# Side-chain replacements in a minibinder against a tautomerase-like protein

The target, a 4-oxalocrotonate tautomerase-like domain-containing protein from Betaproteobacteria, has the sequence: MPILMLKIAPLQNPERYQALAAALTRLTADILGKRAEVTAVVIDDLPRARWWVGGGAVQGATALLEIGITAGTNTEAEKARFIDAAYRELQRQLAPDGGFELASYVTVRELPATDWGYGGRTQRARQLARSTA

The starting design, an 84-residue minibinder, has the sequence: PPPPRLTPAAVRRVLDEAERQGRELAEDLDISYGFFIRRLREATAGGLTPAQQLRAVIEMLEQYDGPNAQQAARNLREKLRRLQ

Predicted structure:
């Protein structure tokens, strides 16, 4: 089901990775209705010196989150709620004392059902099996 | 004979059927059944009239860009038309 790709700065510790993965999985289930069991979260962190906004290295914490979902399976309102809630959760965890970069992006990538999938099957093939059941 | 009225009982029957079909719709939309039911209940909450409840469910389904959700919305719009 969804794939979440998270990049963050600054470097974090293992407890933070676990907390972020858990929170993002929960938000994806609560706001977008996706099944937590098949929600994947990949986390990569960077030093601030390798993250640039406006041509300068970031001074606080920042993030880039991309979530991949099948097109047509969430409403505009649900996607907007996810973008807001994910940004605020990233802010809460990464910059509880302030300084979270405003140019921290949450992107919803909608994929044609024919063009992605898990377990070696396209989402289109899974839709057809459910539709005929 | 005149068309059936929008009674609470008539709309309840239509909404119960939509809830039963909701398992297939949730699977098609790649969402959990519990999430679908929560959305259905939220759309119909707040002291709405029977007509308002049915319209709210139709509008909820129309927000999904999937063909099965759109077809379910069209089916409910036809039923609403017949119940006026």
């Amino acid at each position: 089901m969804p794939i979440l790709m998270l990049k963050i700065a600054p470097l974090q510790n293992p407890e933070r990775y676990q907390a972020l993965a858990a929170a993002l999985t929960r938000l994806t289930a609560d706001i977008l209705g996706k099944r937590a069991e098949v929600t994947a979260v990949v986390i990569d962190d960077l030093p601030r010196a390798r993250w640039w906004v406006g041509g300068g290295a970031v001074q606080g914490a920042t993030a880039l989150l991309e979530i991949g979902i099948t097109a047509g399976t969430n409403t505009e309102a649900e996607k907007a709620r996810f973008i807001d809630a994910a940004y605020r959760e990233l802010q809460r965890q990464l910059a509880p004392d302030g300084g979270f970069e405003l140019a921290s992006y949450v992107t919803v990538r909608e994929l044609p059902a024919t063009d992605w999938g898990y377990g070696g099957r396209t989402q289109r093939a899974r839709q057809l099996a459910r539709s005929t059941a | 004979p005149p068309p059936p009225r929008l009674t609470p009982a008539a709309v309840r029957r239509v909404l119960d059927e939509a809830e039963r079909q909701g398992r297939e719709l949730a699977e098609d939309l790649d969402i959990s059944y519990g999430f679908f039911i929560r959305r259905l209940r939220e759309a119909t909450a707040g002291g709405l009239t029977p007509a308002q409840q049915l319209r709210a469910v139709i509008e909820m389904l129309e927000q999904y860009d999937g063909p099965n959700a759109q077809q379910a919305a069209r089916n409910l719009r036809e039923k609403l038309r017949r119940l006026q």

The site comprises the target's N-terminus, a helix end and loop at A29–R35, the G72–T75 loop with nearby E78, and a helical face bearing Q123, Q127 and R130. The binder meets it with three helices and two loops.

All binding outcomes here are computed from structures that are themselves predicted, and nothing is measured. Each candidate is built from, and compared with, the best design so far, called the incumbent. Replacements always refer to the binder.

## Helix 1 and the adjoining loop

The first candidate combines E24→R and D28→P in helix 1. Binder E24 has no persistent target contact, while D28 only grazes target T73, Q127 and R130. Our model suggests that the pair hinders recognition of the target. No reliable bound arrangement emerges. Proline may distort the helix, but its effect cannot be separated from the charge reversal at position 24.

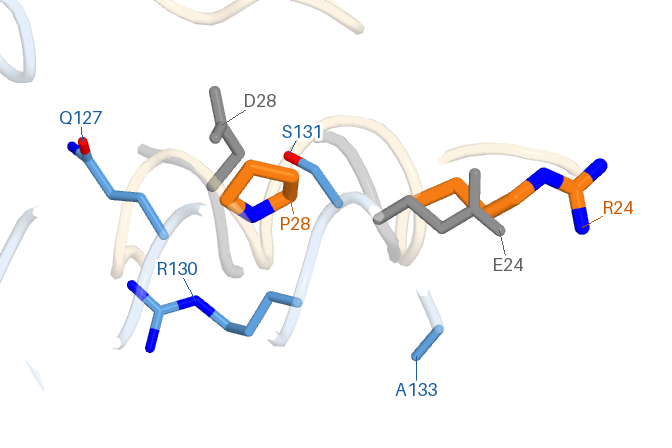
E24→R and D28→P, with old side chains in gray, new ones in orange, and target Q127, R130, S131 and A133 in blue. These views use one predicted model apiece and draw its polar contacts as dashes; a bond that most other predictions lack is treated as absent in the text.

E27→D shortens a helix 1 residue that rests against target R130 and hydrogen-bonds to it through the backbone. In the prediction, it appears inconsequential for binding and is not adopted. Aspartate keeps both contacts, suggesting that neither needs glutamate's reach.

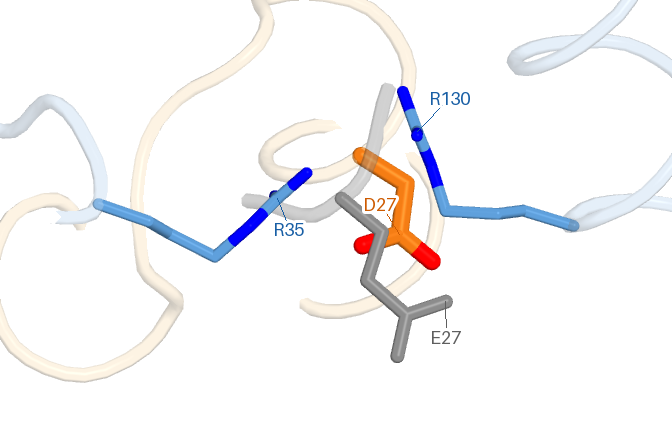
E27→D beside target R35 and R130.

D30→Y alters the loop after helix 1, where the aspartate touches target M1, hydrogen-bonds to target Q123 and makes a backbone hydrogen bond to target K34. Predicted target engagement is comparable to the incumbent's, so aspartate stays. The tyrosine lies against target M1, T70, Q123 and Q127 and hydrogen-bonds to the Q123 backbone. Broader packing may offset the lost bond to target K34.

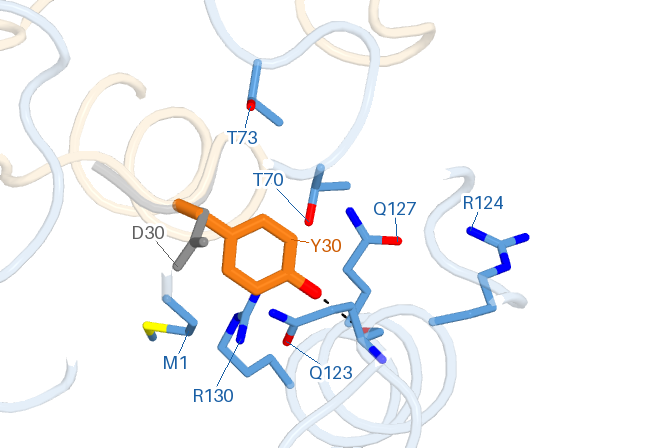
D30→Y among target M1, T70, Q123 and Q127.

L29→V and I31→L change two aliphatic residues. Binder L29, in helix 1, lightly brushes target K34, G72 and T73, while binder I31, in the loop, sits against target G33. In this variant, interaction with the target is expected to be disfavoured. The binder cannot be placed with confidence. Both replacements alter branching, so shape may matter at one or both positions.

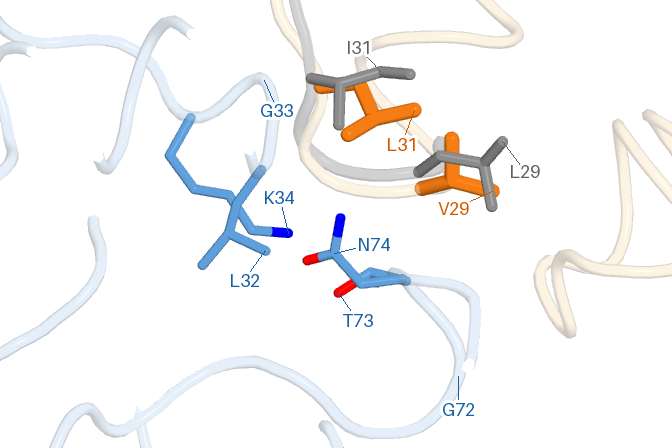
L29→V and I31→L near target G33, K34, G72 and T73.

E27→L and I31→Y replace the binder residues that lean on target R130 and G33, respectively. With both in place, the binder is predicted to underperform the incumbent. Its position on the target becomes uncertain. Tyrosine may be too bulky against the target loop, although the leucine could also contribute.

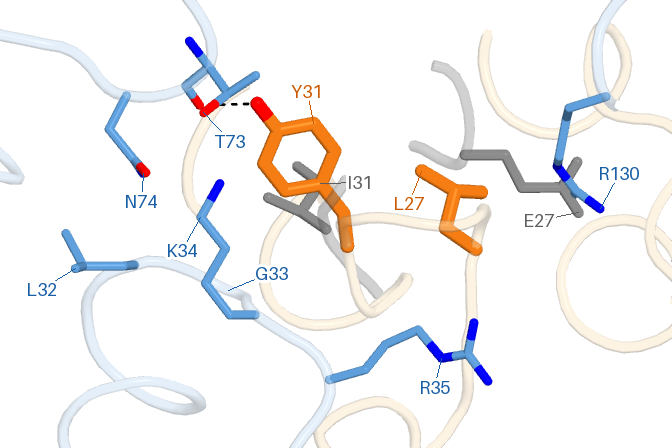
E27→L and I31→Y with target G33, K34, R35 and R130.

E24→A trims a helix 1 side chain that has no lasting target partner. Introduced into the binder, it leaves predicted affinity essentially conserved. Alanine likewise makes no stable contact, so the glutamate seems dispensable. The starting design remains the incumbent.

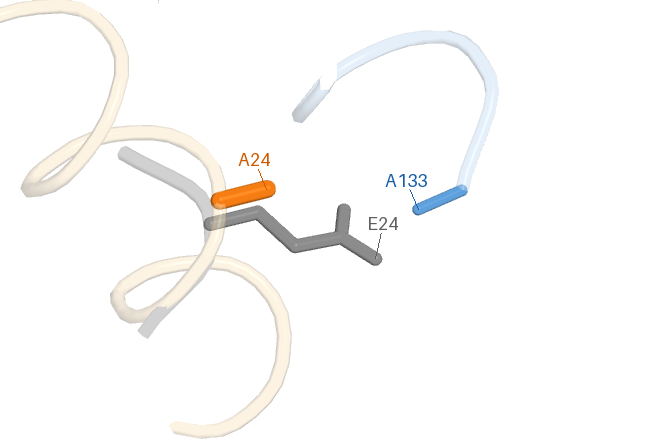
E24→A with target A133.

## Helix 2, the loop after helix 3 and the helix 1 flank

F35→L and R39→L both fall in helix 2. Binder F35 nestles against target I31, L32, G33 and E78, while binder R39 forms a salt bridge with target E78, close to the like charge of target R81. Our model suggests that the pair severely hinders recognition. No dependable pose results. Reduced packing and loss of the ion pair are both plausible causes, which this candidate cannot distinguish.

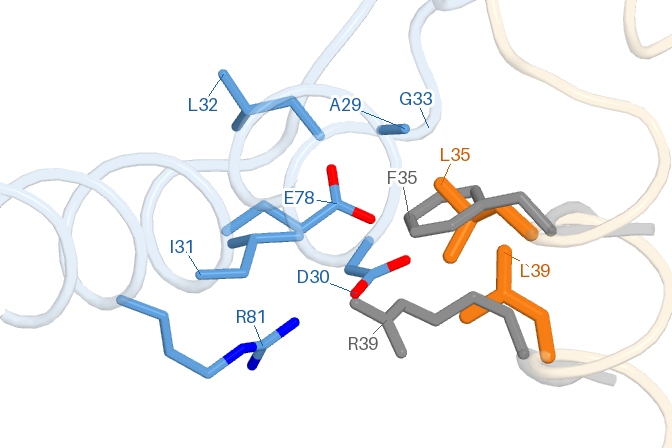
F35→L and R39→L facing target I31, L32, G33, E78 and R81.

F35→Y adds a hydroxyl to that same ring, and Y64→V accompanies it in the loop after helix 3. Binder Y64 covers target T73, N74 and T75 and hydrogen-bonds to target E78. The combination appears strongly detrimental to predicted binding, and the complex is left poorly defined. Valine lacks tyrosine's broad face and hydroxyl, while a hydroxyl at position 35 may be hard to bury. Either could be responsible.

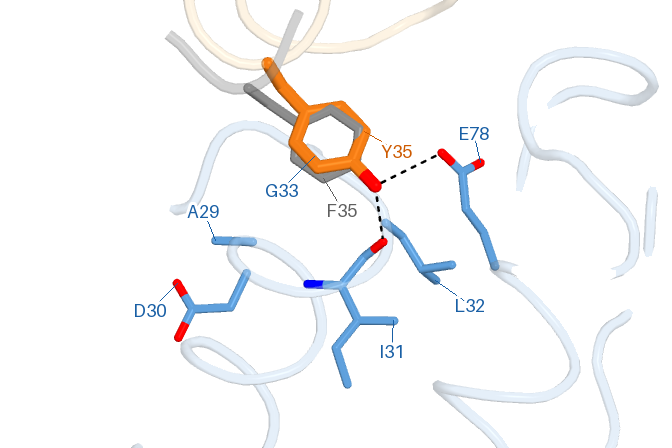
F35→Y against target I31, L32, G33 and E78.

D65→G removes the side chain of a loop residue that touches target G72 and shares a backbone-to-backbone hydrogen bond with it. Computed target engagement improves, and this candidate becomes the incumbent. Glycine keeps the hydrogen bond but gives up the packing, so the contacts alone do not explain the gain. A small, uncharged residue may spare the cost of stripping water from a carboxylate beside the target backbone.

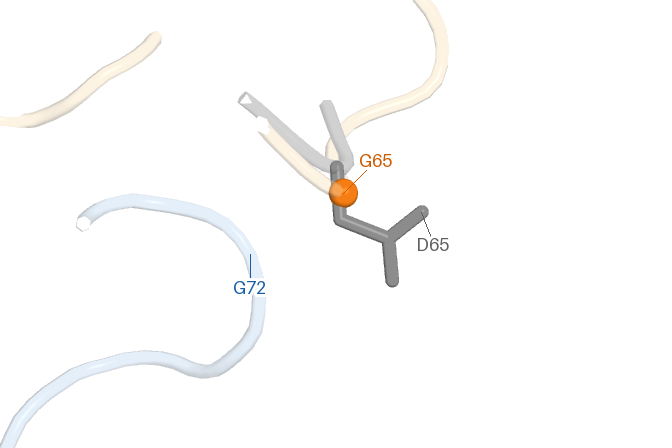
D65→G next to target G72.

E27→V puts a branched hydrophobic residue where glutamate provides packing and a backbone hydrogen bond to target R130. Interaction with the target is expected to be largely unaffected, and the incumbent stands. Valine retains the packing without the bond, while binder D30 picks up contact with target T73 and a hydrogen bond to target Q123. These adjustments may compensate, and a charge at position 27 seems unnecessary.

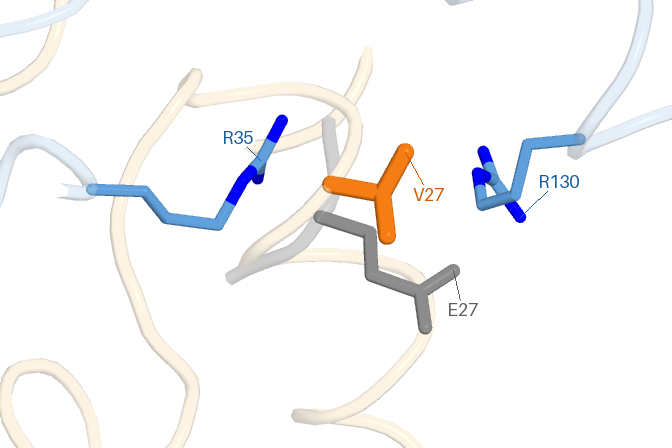
E27→V alongside target R35 and R130.

R39→Y exchanges the helix 2 arginine that pairs with target E78 for a neutral aromatic residue. With tyrosine in place, the binder is predicted to fall far behind the incumbent. No trustworthy placement is found. The likely reason is that a phenol, although able to donate a hydrogen bond, cannot reproduce the salt bridge.

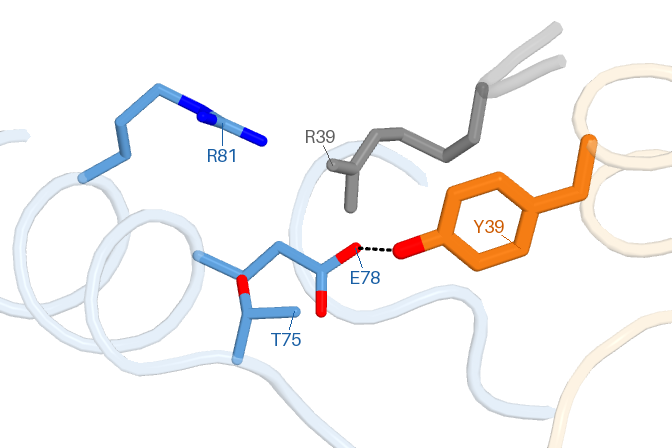
R39→Y near target T75, E78 and R81.

F35→L, now alone, replaces the ring that lies over target I31, L32, G33 and E78. It gives a modelled affinity that is severely compromised, again without a well-defined complex. This replacement is therefore damaging even with binder R39 intact. Hydrophobicity alone seems insufficient, perhaps because a flat ring covers the backbone around target G33 better than a smaller, branched side chain does.

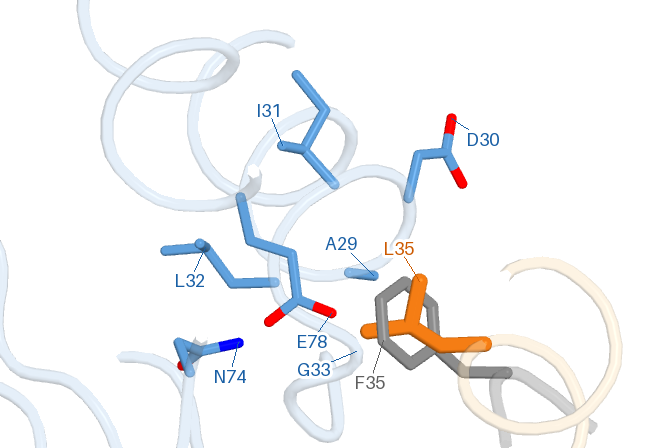
F35→L with target I31, L32, G33, N74 and E78.

## Around target G72, Q127 and neighbouring contacts

V14→I in helix 1 comes with G66→D in the loop after helix 3. Binder V14 has no sustained target contact, whereas G66 hydrogen-bonds to target G72, backbone to backbone. Our model suggests that the pair enhances recognition, and both replacements join G65 in the incumbent. Binder D66 keeps the backbone bond and adds a hydrogen bond to target Q127, while binder I14 still has no regular partner.

Elsewhere, binder L29 gains a backbone hydrogen bond to target K34 and packing against target T73, and binder D30 bonds to the backbone of target M1. The new aspartate may help by linking two parts of the site, but an internal effect of the isoleucine cannot be excluded.

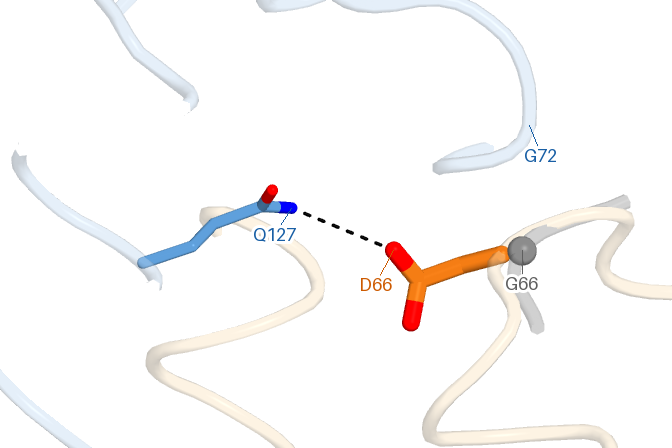
G66→D with target G72 and Q127.

E27→D is next combined with R39→H. In the incumbent, binder E27 makes its packing and backbone contacts with target R130, and binder R39 pairs with target E78. The combination appears highly detrimental to computed binding. Binder D27 still touches target R130 and forms a salt bridge with target R35, but binder H39 offers target E78 only a hydrogen bond. Because E27→D alone is neutral in the starting design, the shorter, mostly uncharged histidine is the likelier cause.

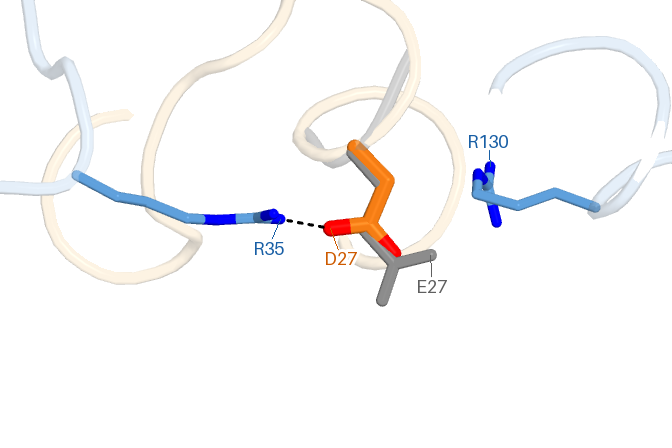
E27→D with target R35 and R130.

D28→N and L29→R alter the end of helix 1. Binder D28 now has a salt bridge to target R130 and a backbone hydrogen bond to target Q127, while binder L29 engages target K34 and T73. In this variant, interaction is predicted to be strongly disfavoured. The bound geometry is too uncertain to assign contacts. Removing an acid and adding a base may both be costly near target R130 and K34, as may losing leucine's packing.

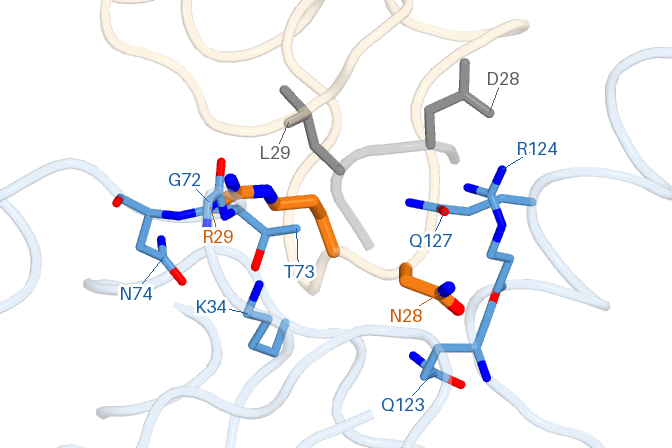
D28→N and L29→R, laid onto the incumbent's pose, near target K34, G72, T73 and Q127.

D30→R reverses the charge of the loop residue that rests on target M1 and hydrogen-bonds to its backbone. With arginine in place, the binder is expected to underperform the incumbent. Arginine bonds to target Q123 instead, and binder L29 loses its contacts with target K34 and T73. Since tyrosine is tolerated here in the starting design, positive charge near target K34 and R35 is a more plausible problem than bulk.

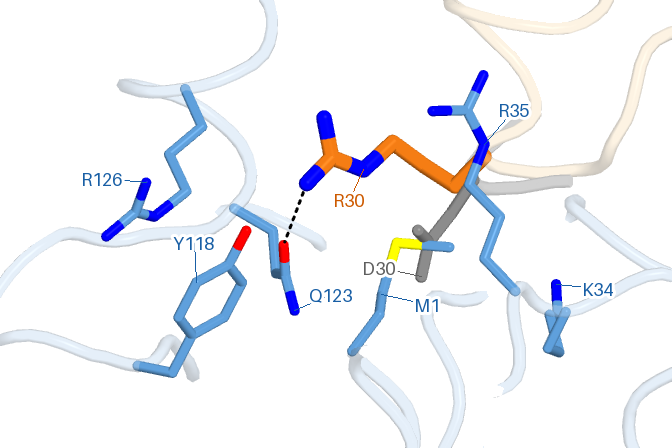
D30→R among target M1, K34, R35, Q123 and R126.

L40→M in helix 2 is paired with G65→A. Binder L40 makes no consistent target contact, and G65 holds a backbone hydrogen bond with target G72. Together the replacements give an improved predicted affinity, and both are carried forward. Methionine gains no lasting contact and alanine keeps the same bond, so the contacts leave the gain unexplained. Alanine may steady the loop, or methionine may adjust packing within the binder.

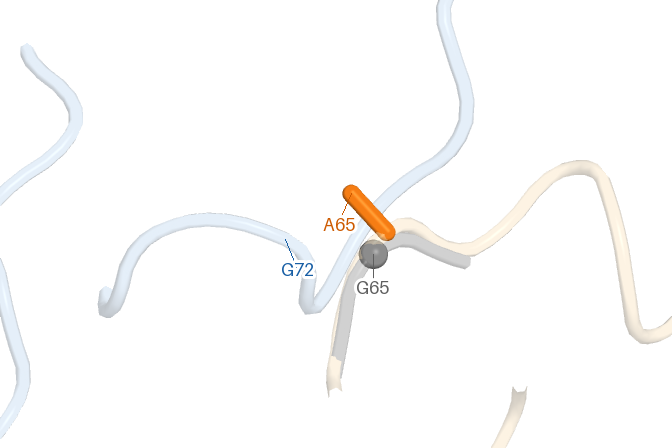
G65→A beside target G72.

## The assembled interface

The best design overall carries V14→I, L40→M, D65→A (by way of glycine) and G66→D, and is predicted to bind far better than the starting design. Its sequence is: PPPPRLTPAAVRRILDEAERQGRELAEDLDISYGFFIRRMREATAGGLTPAQQLRAVIEMLEQYADPNAQQAARNLREKLRRLQ

Its interface is modelled with confidence. Binder E27 and D30 form salt bridges with target R130 and R35, respectively. The bond from binder D66 to target Q127 is no longer evident, which cautions against treating it as essential.

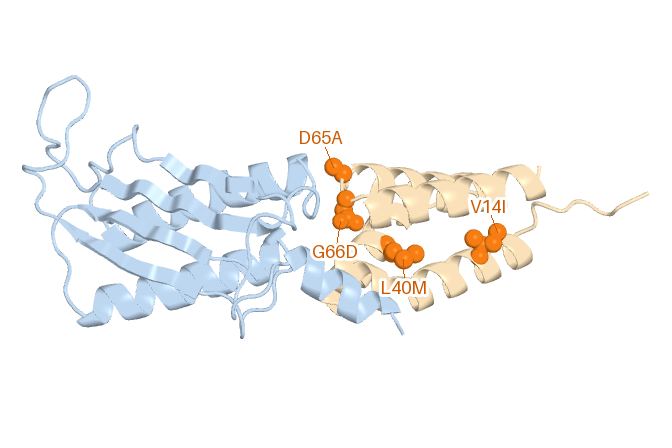
The final complex, with the target in pale blue, the binder in pale orange and side chains that differ from the start as orange spheres.

The predictions favour a binder with phenylalanine at position 35, covering target I31–G33, and arginine at 39, pairing with target E78. Tyrosine at 64, leucine at 29 and isoleucine at 31 supply further packing and seem worth keeping, although each is replaced only alongside another residue. Backbone hydrogen bonds join binder S32 to target G33, and binder positions 65 and 66 to target G72. A small, neutral residue is preferred at 65, while aspartate at 66, isoleucine at 14 and methionine at 40 are supported only as members of pairs.

Binder position 24 tolerates alanine, 27 aspartate or valine, and 30 tyrosine, all without predicted gain. The predictions argue most clearly against leucine at 35, loss of the positive charge at 39 and arginine at 30. More tentatively, they discourage proline or added net positive charge at the end of helix 1, which faces a basic part of the target.